# Design review: an antibody Fv against a Herbaspirillum Imm45 family immunity protein

Target, the Imm45 family immunity protein: MDSDSHEKSLMSWQKLLTADLEEIAAGSVFRVKAQWPYEEFVDLMLVYLPGENTLHALIVCTGMKAGRVLVKLPLASDCGGRAISKDWIVENWNEWIYPDSLIADVLVTRRYEVSF

Starting Fv: VH: QITLKESGPTLVKPTQTLTLTCTFSGFSLSDDDDIQSWIRQPPGKALEWLASIWDDGGKKNNPSLKSRLTVTKDTSKNQVVLTMTNMDPVDTATYYCARPEDINFFTPIIKVWGQGTLVTVSS VL: DIQMTQSPSSLSTSVGDRVTITCRASQGVSLSVAWYQQKPGKAPKLLIYAASNLESGVASRFSGSGSGTDFTFTISSLQPEDVATYFCQQQFNGPTTFGQGTKLEIK

Backbone model:
């Protein structure tokens, strides 16, 4: 196998539903299908953002609404170590995060990676 | 209390250019970072999206109407303007301006509509 | 463009009856379907978004279900004030498109 695969993704994306993870650490990124007229896909980063009845939030990383806080997650999502429970976010995805997305189509990666 | 009001001609002849203005009250377009849209409904038929414009000057037109549509925003007048060229009798419809509101930033639902203005295209 | 086809085109039934309206998309639209109520001479009113989510302030007798291409809108017990035309809308791909509507009447 040669190195001509440079056009492939620089990040290792997994399906959230089937990823071999119990926790999602802050800095992890979700990739989801957005609705028209927004971009086709949008990236959401899990951040540690302590506040009133919350420890974590999702921020928008890409597209028309980049830089906005999408949602502040409830304390029930927290599992310590600046991470959230995978089971919690899978079970609560449509209610808390994005009602139009199918959980089976959500991708996750541990962090953005940079190639020089 | 956000309100939207359409204004412009109610009768145009085939081949003429229609210009409709939507005037906003209850907020300033200079402070708005959401989408403003034009939608029409021919008598007894389905609604049809025409065009949208948002705060960074981004625009989208319904591709079925090709280059007939121009949408612009004038924040100093608190207005959004639709121009539609080469009008035809099949373009007879009630024209609405609309302001989608995001439930979660990515699901633009249309909660605020103007009263609508009927535009008749006939010779 | 994604075509949204509603069934039936009109419906006449009695107060208290269960009403079911269907909408079929010409291609998959995931969960990205909304349902609107439109009374004569008025702009549409949003009832359901993301296939099954009830909009704030909307009566609980209204519900929606489905994903992909097949969607259902239900009124569990018809009330006199529900006489209107009902539309589906897809928001999955541009341009957003609407069903042709279902006129609902009381016998």
């Amino acid at each position: 196998m040669d190195s001509d695969s440079h056009e492939k993704s620089l990040m290792s994306w997994q399906k959230l539903l089937t990823a071999d993870l119990e926790e999602i650490a802050a800095g992890s990124v979700f990739r989801v299908k957005a609705q028209w007229p927004y971009e086709e896909f949008v990236d959401l980063m899990l951040v540690y953002l302590p506040g009133e009845n919350t420890l974590h939030a999702l921020i928008v990383c890409t597209g028309m609404k980049a830089g906005r806080v999408l949602v502040k997650l409830p304390l029930a999502s927290d599992c310590g170590g600046r991470a959230i429970s995978k089971d919690w976010i899978v079970e609560n995805w449509n209610e808390w995060i994005y009602p139009d997305s199918l959980i089976a189509d959500v991708l996750v990666t541990r962090r953005y990676e940079v190639s020089f | 209390q956000i309100t939207l009001k359409e204004s412009g001609p109610t009768l145009v002849k085939p081949t003429q250019t229609l210009t409709l203005t939507c005037t906003f009250s209850g907020f300033s377009l200079s402070d708005d970072d959401d989408i403003q849209s034009w939608i029409r409904q021919p008598p007894g038929k389905a609604l049809e999206w025409l065009a949208s414009i948002w705060d960074d000057g981004g625009k989208k037109n319904n591709p079925s109407l090709k280059s007939r549509l121009t949408v612009t925003k004038d924040t100093s007048k608190n207005q959004v303007v639709l121009t539609m060229t080469n009008m035809d009798p099949v373009d007879t419809a009630t024209y609405y301006c609309a302001r989608p509101e995001d439930i979660n930033f990515f699901t633009p639902i249309i909660k605020v509509w103007g009263q609508g203005t009927l535009v008749t295209v006939s010779s | 463009d994604i075509q949204m086809t509603q069934s039936p085109s009109s419906l006449s039934t009695s107060v208290g009856d269960r009403v079911t309206i269907t909408c079929r998309a010409s291609q998959g639209v995931s969960l990205s379907v909304a349902w609107y109520q439109q009374k004569p001479g008025k702009a549409p009113k949003l009832l359901i978004y993301a296939a099954s989510n009830l909009e704030s302030g909307v009566a609980s007798r209204f519900s929606g279900s489905g994903s992909g291409t097949d969607f259902t809108f239900t009124i569990s017990s018809l009330q006199p004030e529900d006489v209107a035309t009902y539309f589906c809308q897809q928001q999955f791909n541009g341009p957003t498109t609407f069903g042709q509507g279902t006129k609902l009447e009381i016998k």

The target site centres on a loop running from Ala34 through Gln35, Trp36 and Pro37 to Tyr38. Around it lie Lys33, a hydrophobic patch (Val42, Leu44, Val60, Leu70), a loop bearing Met64, Lys65 and Arg68, and another spanning Tyr98 to Leu102 that includes the acidic Asp100.

All structures and binding effects described here are computed predictions, not measurements. Residues are numbered sequentially along each chain, not by an antibody scheme.

## 1. Heavy-chain p.Pro108Phe / light-chain p.Ser32Lys

In the starting Fv, heavy-chain Pro108 rests against target Tyr38, and light-chain Ser32 hydrogen-bonds to target Gln35. The pair of mutations is predicted to stabilize the complex and gives the working design.

The phenylalanine spans target Gln35, Pro37 and Tyr38, with a backbone hydrogen bond to Gln35, while the lysine bonds to target Tyr98. Longer reach probably helps, though neither mutation can be credited alone.

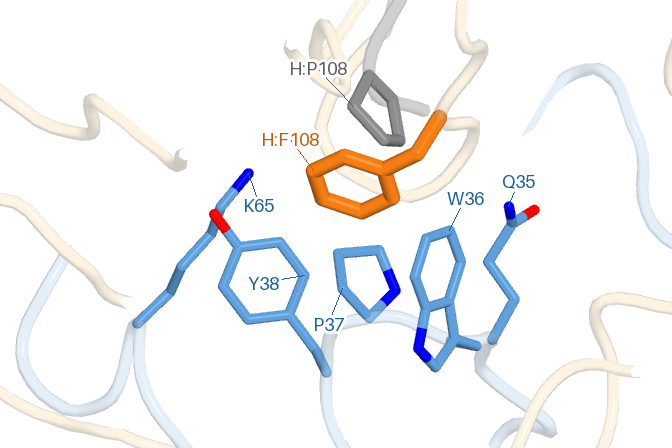
Heavy-chain p.Pro108Phe beside target Gln35, Pro37 and Tyr38, with the old side chain gray, the new one orange and target residues blue. Throughout, dashed lines are the polar contacts of just the one model drawn; only those that persist from model to model count as bonds in the text.

## 2. Heavy-chain p.Trp54Phe/p.Ile103Val/p.Phe105Leu

Heavy-chain Trp54 covers target Pro37, Tyr38 and Met64. Heavy-chain Ile103 has no lasting contact, and its neighbour Phe105 meets target Val60, Lys65, Arg68 and Leu70. The variant ranks better, and all three mutations carry forward.

The pose shifts: the new phenylalanine keeps target Pro37 and Met64, the valine grazes Lys65 and Arg68, and the leucine meets Pro99. Heavy-chain Asp34 gains a hydrogen bond to target Tyr38 and a salt bridge to Lys65. Smaller side chains may let the Fv settle into this arrangement.

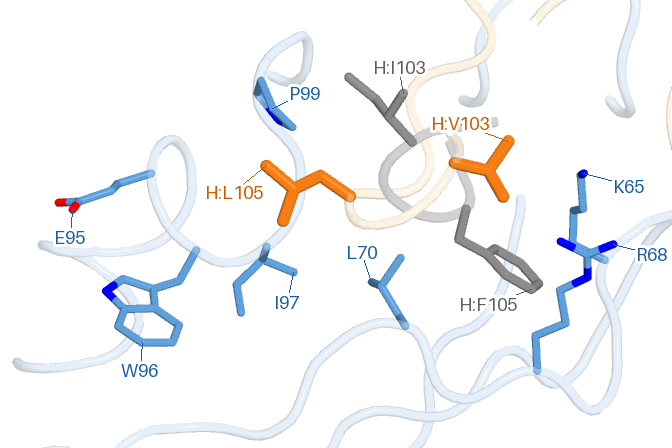
Heavy-chain p.Ile103Val/p.Phe105Leu near target Lys65, Arg68, Leu70 and Pro99, with the old binder overlaid on the new pose.

## 3. Light-chain p.Leu31His/p.Lys32Tyr/p.Asn53Ile

Light-chain Leu31 lies against target Asp100 and Leu102, and light-chain Asn53 brushes target Pro99. Light-chain Lys32 by now forms a salt bridge with target Asp100 and bonds to the backbones of Lys33 and Asp100. This step ranks far worse and is dropped.

The histidine bonds to the target Asp100 backbone, but the tyrosine only leans on Gln35 and the isoleucine contributes little contact. Losing the lysine's charged network is the likely cost.

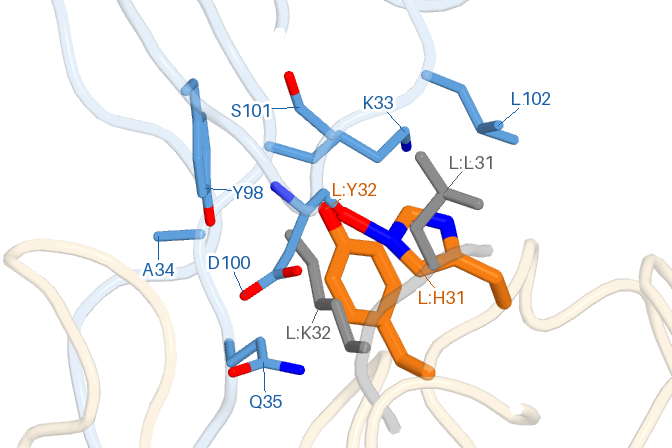
Light-chain p.Leu31His/p.Lys32Tyr near target Lys33, Gln35, Asp100 and Leu102.

## 4. Heavy-chain p.Asp34Lys / light-chain p.Leu31Arg/p.Phe92Ile

Heavy-chain Asp34 holds target Tyr38 and Lys65. On the light chain, Leu31 touches target Asp100 and Leu102, while Phe92 contacts target Lys33 and bonds to it through the backbone. The result is far inferior by the score, so the working design stands.

The new lysine finds no stable partner, the arginine keeps only target Asp100, and the isoleucine lacks the bond to Lys33. Reversing the charge facing target Lys65 plausibly hurts, as may the backbone bonds that light-chain Lys32 loses.

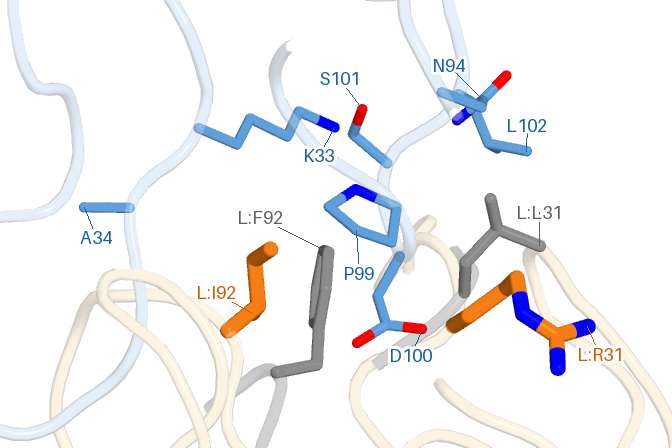
Light-chain p.Leu31Arg/p.Phe92Ile near target Lys33, Asp100 and Leu102.

## 5. Heavy-chain p.Asp34Leu / light-chain p.Gln91Tyr/p.Asn93Glu

Heavy-chain Asp34 pairs with target Tyr38 and Lys65. Light-chain Gln91 bonds to target Gln35 and, backbone to backbone, Trp36; light-chain Asn93 skims target Lys33 and Trp36. These mutations are predicted to destabilize the complex greatly and are discarded.

The leucine makes no lasting contact, the tyrosine turns to target Asp100, and the glutamate only grazes Trp36. Both chains give up polar anchors, which probably explains the decline.

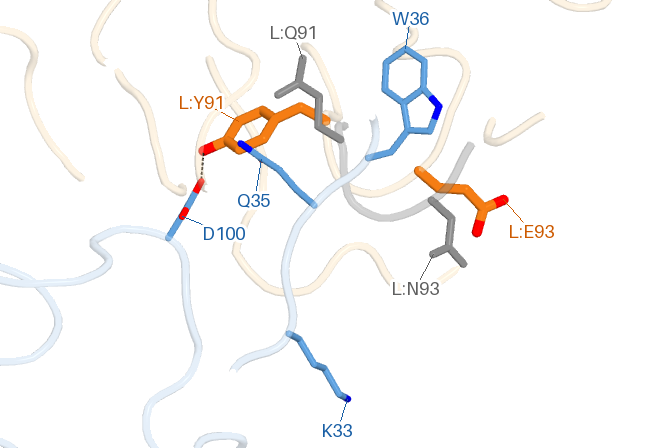
Light-chain p.Gln91Tyr/p.Asn93Glu near target Lys33, Gln35, Trp36 and Asp100.

## 6. Light-chain p.Lys32Ser/p.Asn93Glu/p.Gly94Pro

Light-chain Lys32 links target Lys33 and Asp100, while light-chain Asn93 and Gly94 just reach target Trp36. The variant ranks far worse and is set aside.

Its placement on the target is too uncertain for contacts to be read. Serine cannot supply the salt bridge and proline may distort CDR-L3, but both explanations are conjecture.

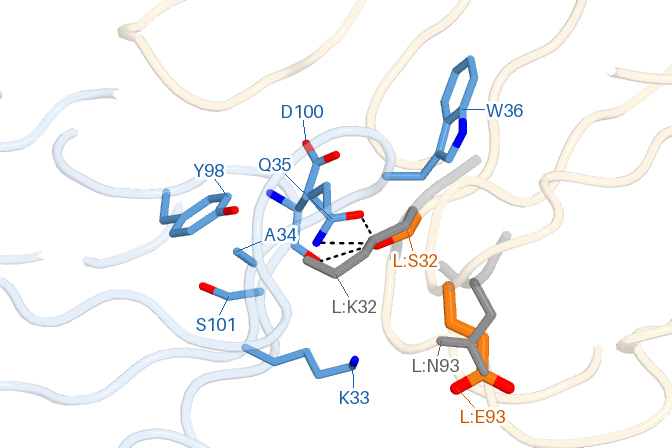
Light-chain p.Lys32Ser/p.Asn93Glu drawn with target Lys33, Gln35, Trp36 and Asp100.

## 7. Light-chain p.Gln91Tyr

Light-chain Gln91, bonded to target Gln35 and Trp36, now changes alone. The mutation is inferior by the score and is not kept.

The tyrosine bonds to target Asp100 instead, while heavy-chain Lys60 and Phe108 lose their bonds to target Pro37 and Gln35. The bulky ring seems to disturb how both chains meet this loop.

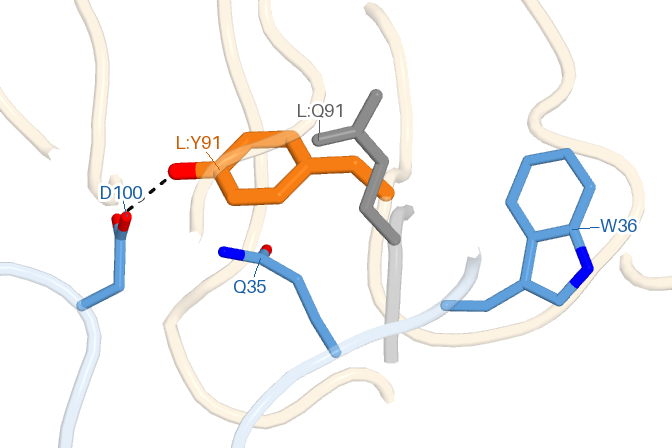
Light-chain p.Gln91Tyr beside target Gln35, Trp36 and Asp100.

## 8. Heavy-chain p.Asp55Phe / light-chain p.Lys32Asn/p.Phe92Glu

Heavy-chain Asp55 touches target Met64. Light-chain Lys32 and Phe92 both engage target Lys33, the former also holding target Asp100. The combination ranks worse, leaving the working design unchanged.

The new phenylalanine stays on target Met64, the asparagine bonds to Gln35, and the glutamate forms a salt bridge with Lys33. That bridge apparently cannot repay those lost at light-chain position 32 and heavy-chain Asp34.

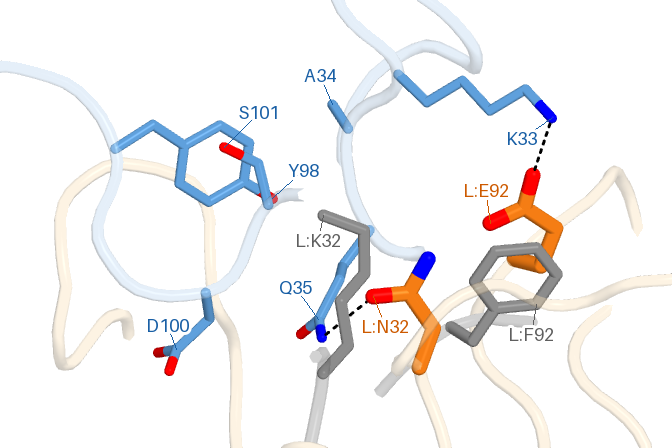
Light-chain p.Lys32Asn/p.Phe92Glu near target Lys33, Gln35 and Asp100.

## 9. Heavy-chain p.Glu101Asp

Heavy-chain Glu101, in CDR-H3, has no persistent target contact. Shortening it is predicted to stabilize the complex, and the mutation joins the working design.

The aspartate also stays clear of the target, and heavy-chain Phe106 and Phe108 lose contacts, so the interface does not explain the gain. An effect on loop shape is possible.

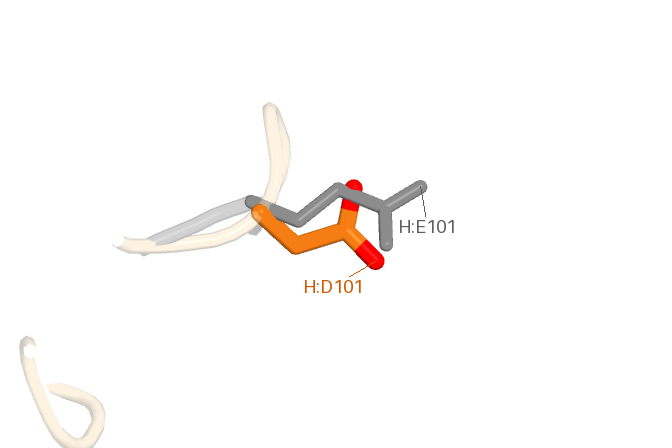
Heavy-chain p.Glu101Asp, with no target residue close enough to draw.

## 10. Light-chain p.Gln91Tyr

In the updated working design, light-chain Gln91 still lies against target Gln35 and pairs with the Trp36 backbone. This time tyrosine ranks far worse, and glutamine stays.

The ring touches target Gln35 and bonds to Asp100, but the backbone bonds to Trp36 and Pro37 vanish again. The repetition suggests that they matter more than an added bond to Asp100.

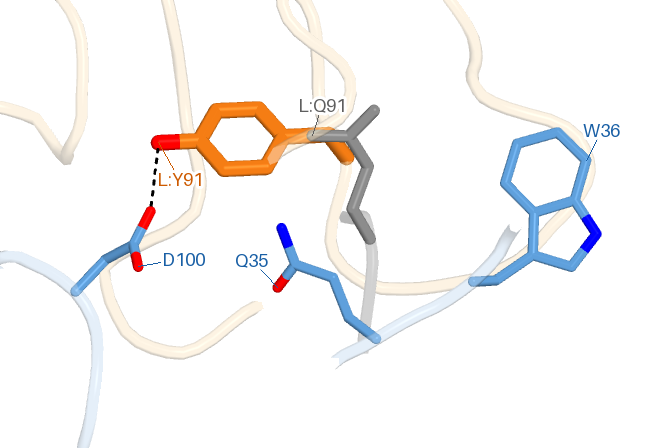
Light-chain p.Gln91Tyr among target Gln35, Trp36 and Asp100.

## 11. Heavy-chain p.Phe108Tyr / light-chain p.Lys32Ser/p.Gly94Ile

Heavy-chain Phe108 rests on target Gln35, light-chain Lys32 holds target Lys33 and Asp100, and light-chain Gly94 brushes target Trp36. A large destabilization is predicted, and nothing carries forward.

In a shifted pose, the tyrosine meets target Pro37 and Tyr38, the serine bonds to Gln35, and the isoleucine reaches Trp36 and Glu40. The lost salt bridges to target Asp100 and Lys65 probably outweigh these additions.

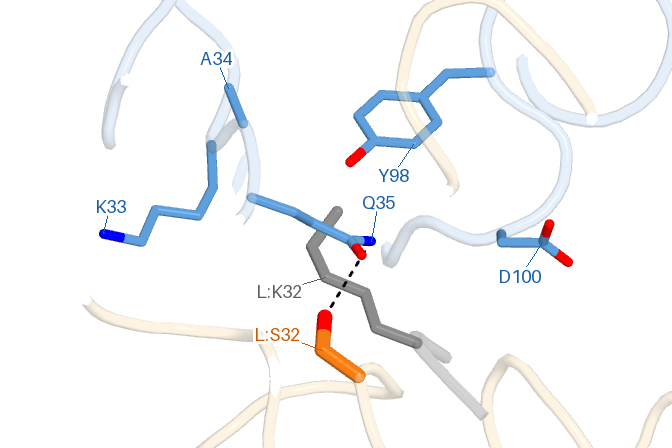
Light-chain p.Lys32Ser near target Lys33, Gln35 and Asp100.

## 12. Heavy-chain p.Phe106Tyr / light-chain p.Lys32Ser/p.Thr96Tyr

Heavy-chain Phe106 nestles against target Val60, Leu70 and Tyr98. Light-chain Lys32 bridges target Lys33 and Asp100, and light-chain Thr96 touches target Trp36. By the score this variant is far inferior, and it is dropped.

Heavy-chain Tyr106 makes broader contact and bonds to target Glu39, light-chain Tyr96 adds target Pro37, and the serine bonds to target Asp100. However, the lysine's salt bridge and the backbone bonds of light-chain Gln91 and Phe92 disappear. Wider contact seems a poor substitute.

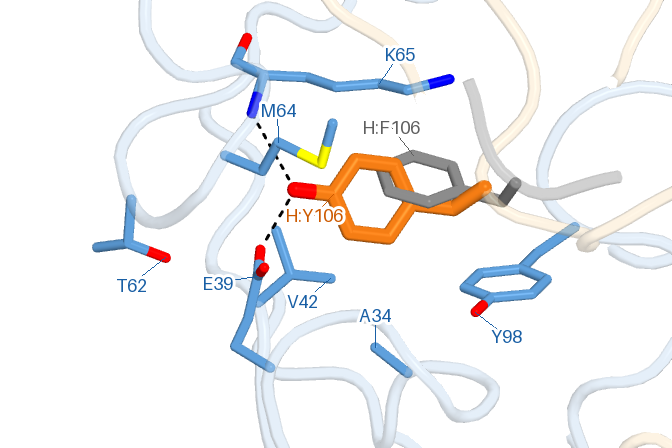
Heavy-chain p.Phe106Tyr among target Glu39, Val42, Lys65 and Tyr98.

## 13. Heavy-chain p.Asp34Val/p.Lys60Ala / light-chain p.Leu31Ile

Heavy-chain Asp34 engages target Tyr38 and Lys65, while heavy-chain Lys60 lies along target Trp36 and bonds to the Pro37 backbone. Light-chain Leu31 meets target Asp100 and Leu102. The step ranks far worse and is discarded.

The pose moves, and neither valine nor alanine holds a contact, though the isoleucine retains the leucine's partners. Removing the polar heavy-chain anchors is the likely cause, despite new salt bridges from heavy-chain Asp55 to target Lys65 and Arg68.

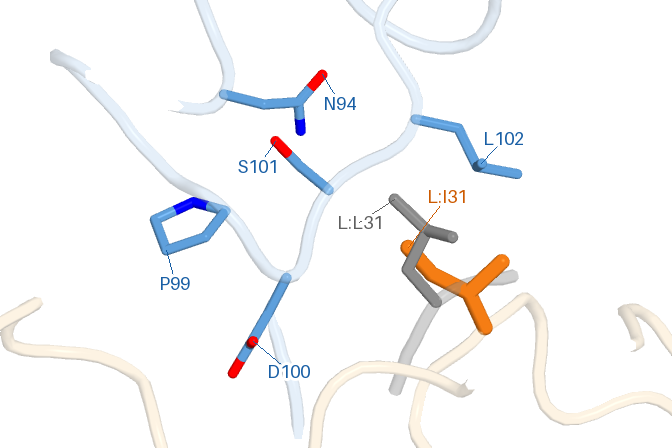
Light-chain p.Leu31Ile beside target Asp100, Ser101 and Leu102.

## 14. Heavy-chain p.Asp102Asn

Heavy-chain Asp102 has no sustained target contact in the working design. Its amide replacement is predicted to destabilize the complex sharply, so aspartate remains.

The asparagine likewise has no partner, and a backbone bond to target Gln35 passes from heavy-chain Ile109 to Phe108. Such modest changes do not explain the large effect. The charge may support CDR-H3 or complement target Lys65 and Arg68 from a distance.

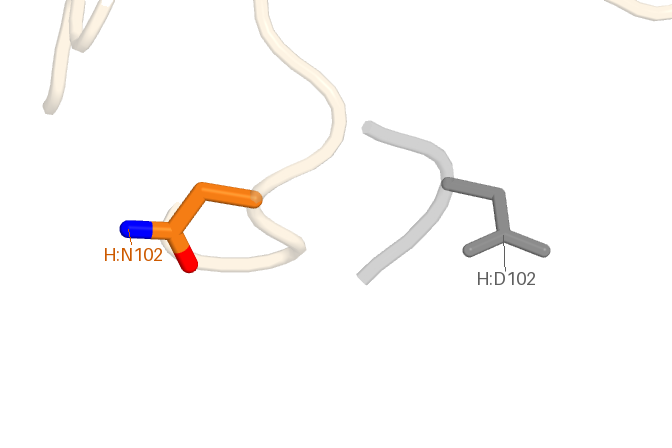
Heavy-chain p.Asp102Asn, with the old binder overlaid on the new pose and no target residue close enough to draw.

## The resulting design and the target's preferences

The best design combines steps 1, 2 and 9. It ranks far better than the start, and its interface is predicted with confidence.

Final Fv: VH: QITLKESGPTLVKPTQTLTLTCTFSGFSLSDDDDIQSWIRQPPGKALEWLASIFDDGGKKNNPSLKSRLTVTKDTSKNQVVLTMTNMDPVDTATYYCARPDDVNLFTFIIKVWGQGTLVTVSS VL: DIQMTQSPSSLSTSVGDRVTITCRASQGVSLKVAWYQQKPGKAPKLLIYAASNLESGVASRFSGSGSGTDFTFTISSLQPEDVATYFCQQQFNGPTTFGQGTKLEIK

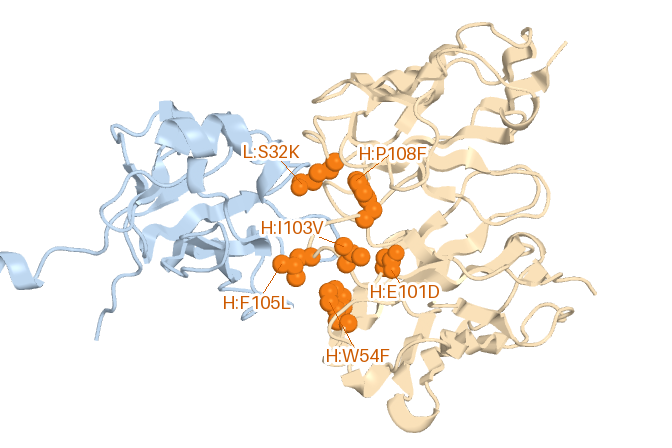
The whole final complex, with the target pale blue, the binder pale orange and side chains that differ from the start as orange spheres.

The predictions favor complementary charges: light-chain Lys32 facing target Asp100, and heavy-chain Asp34 facing target Lys65 and Tyr38. Every variant replacing either ranks worse, though always alongside other mutations. They also favor hydrogen bonds to the target's Trp36 and Pro37 backbone, supplied by light-chain Gln91 and heavy-chain Lys60.

Nonpolar side chains fill out the modelled interface: heavy-chain Phe54 on target Pro37 and Met64, heavy-chain Leu105 and Phe106 around target Leu70, heavy-chain Phe108 on target Gln35, and light-chain Leu31 on target Leu102. Aspartate is preferred over glutamate at heavy-chain 101 and over asparagine at 102, even without direct contact. The predictions argue against tyrosine at light-chain 91, and against trading the established salt bridges or backbone bonds for extra bulk.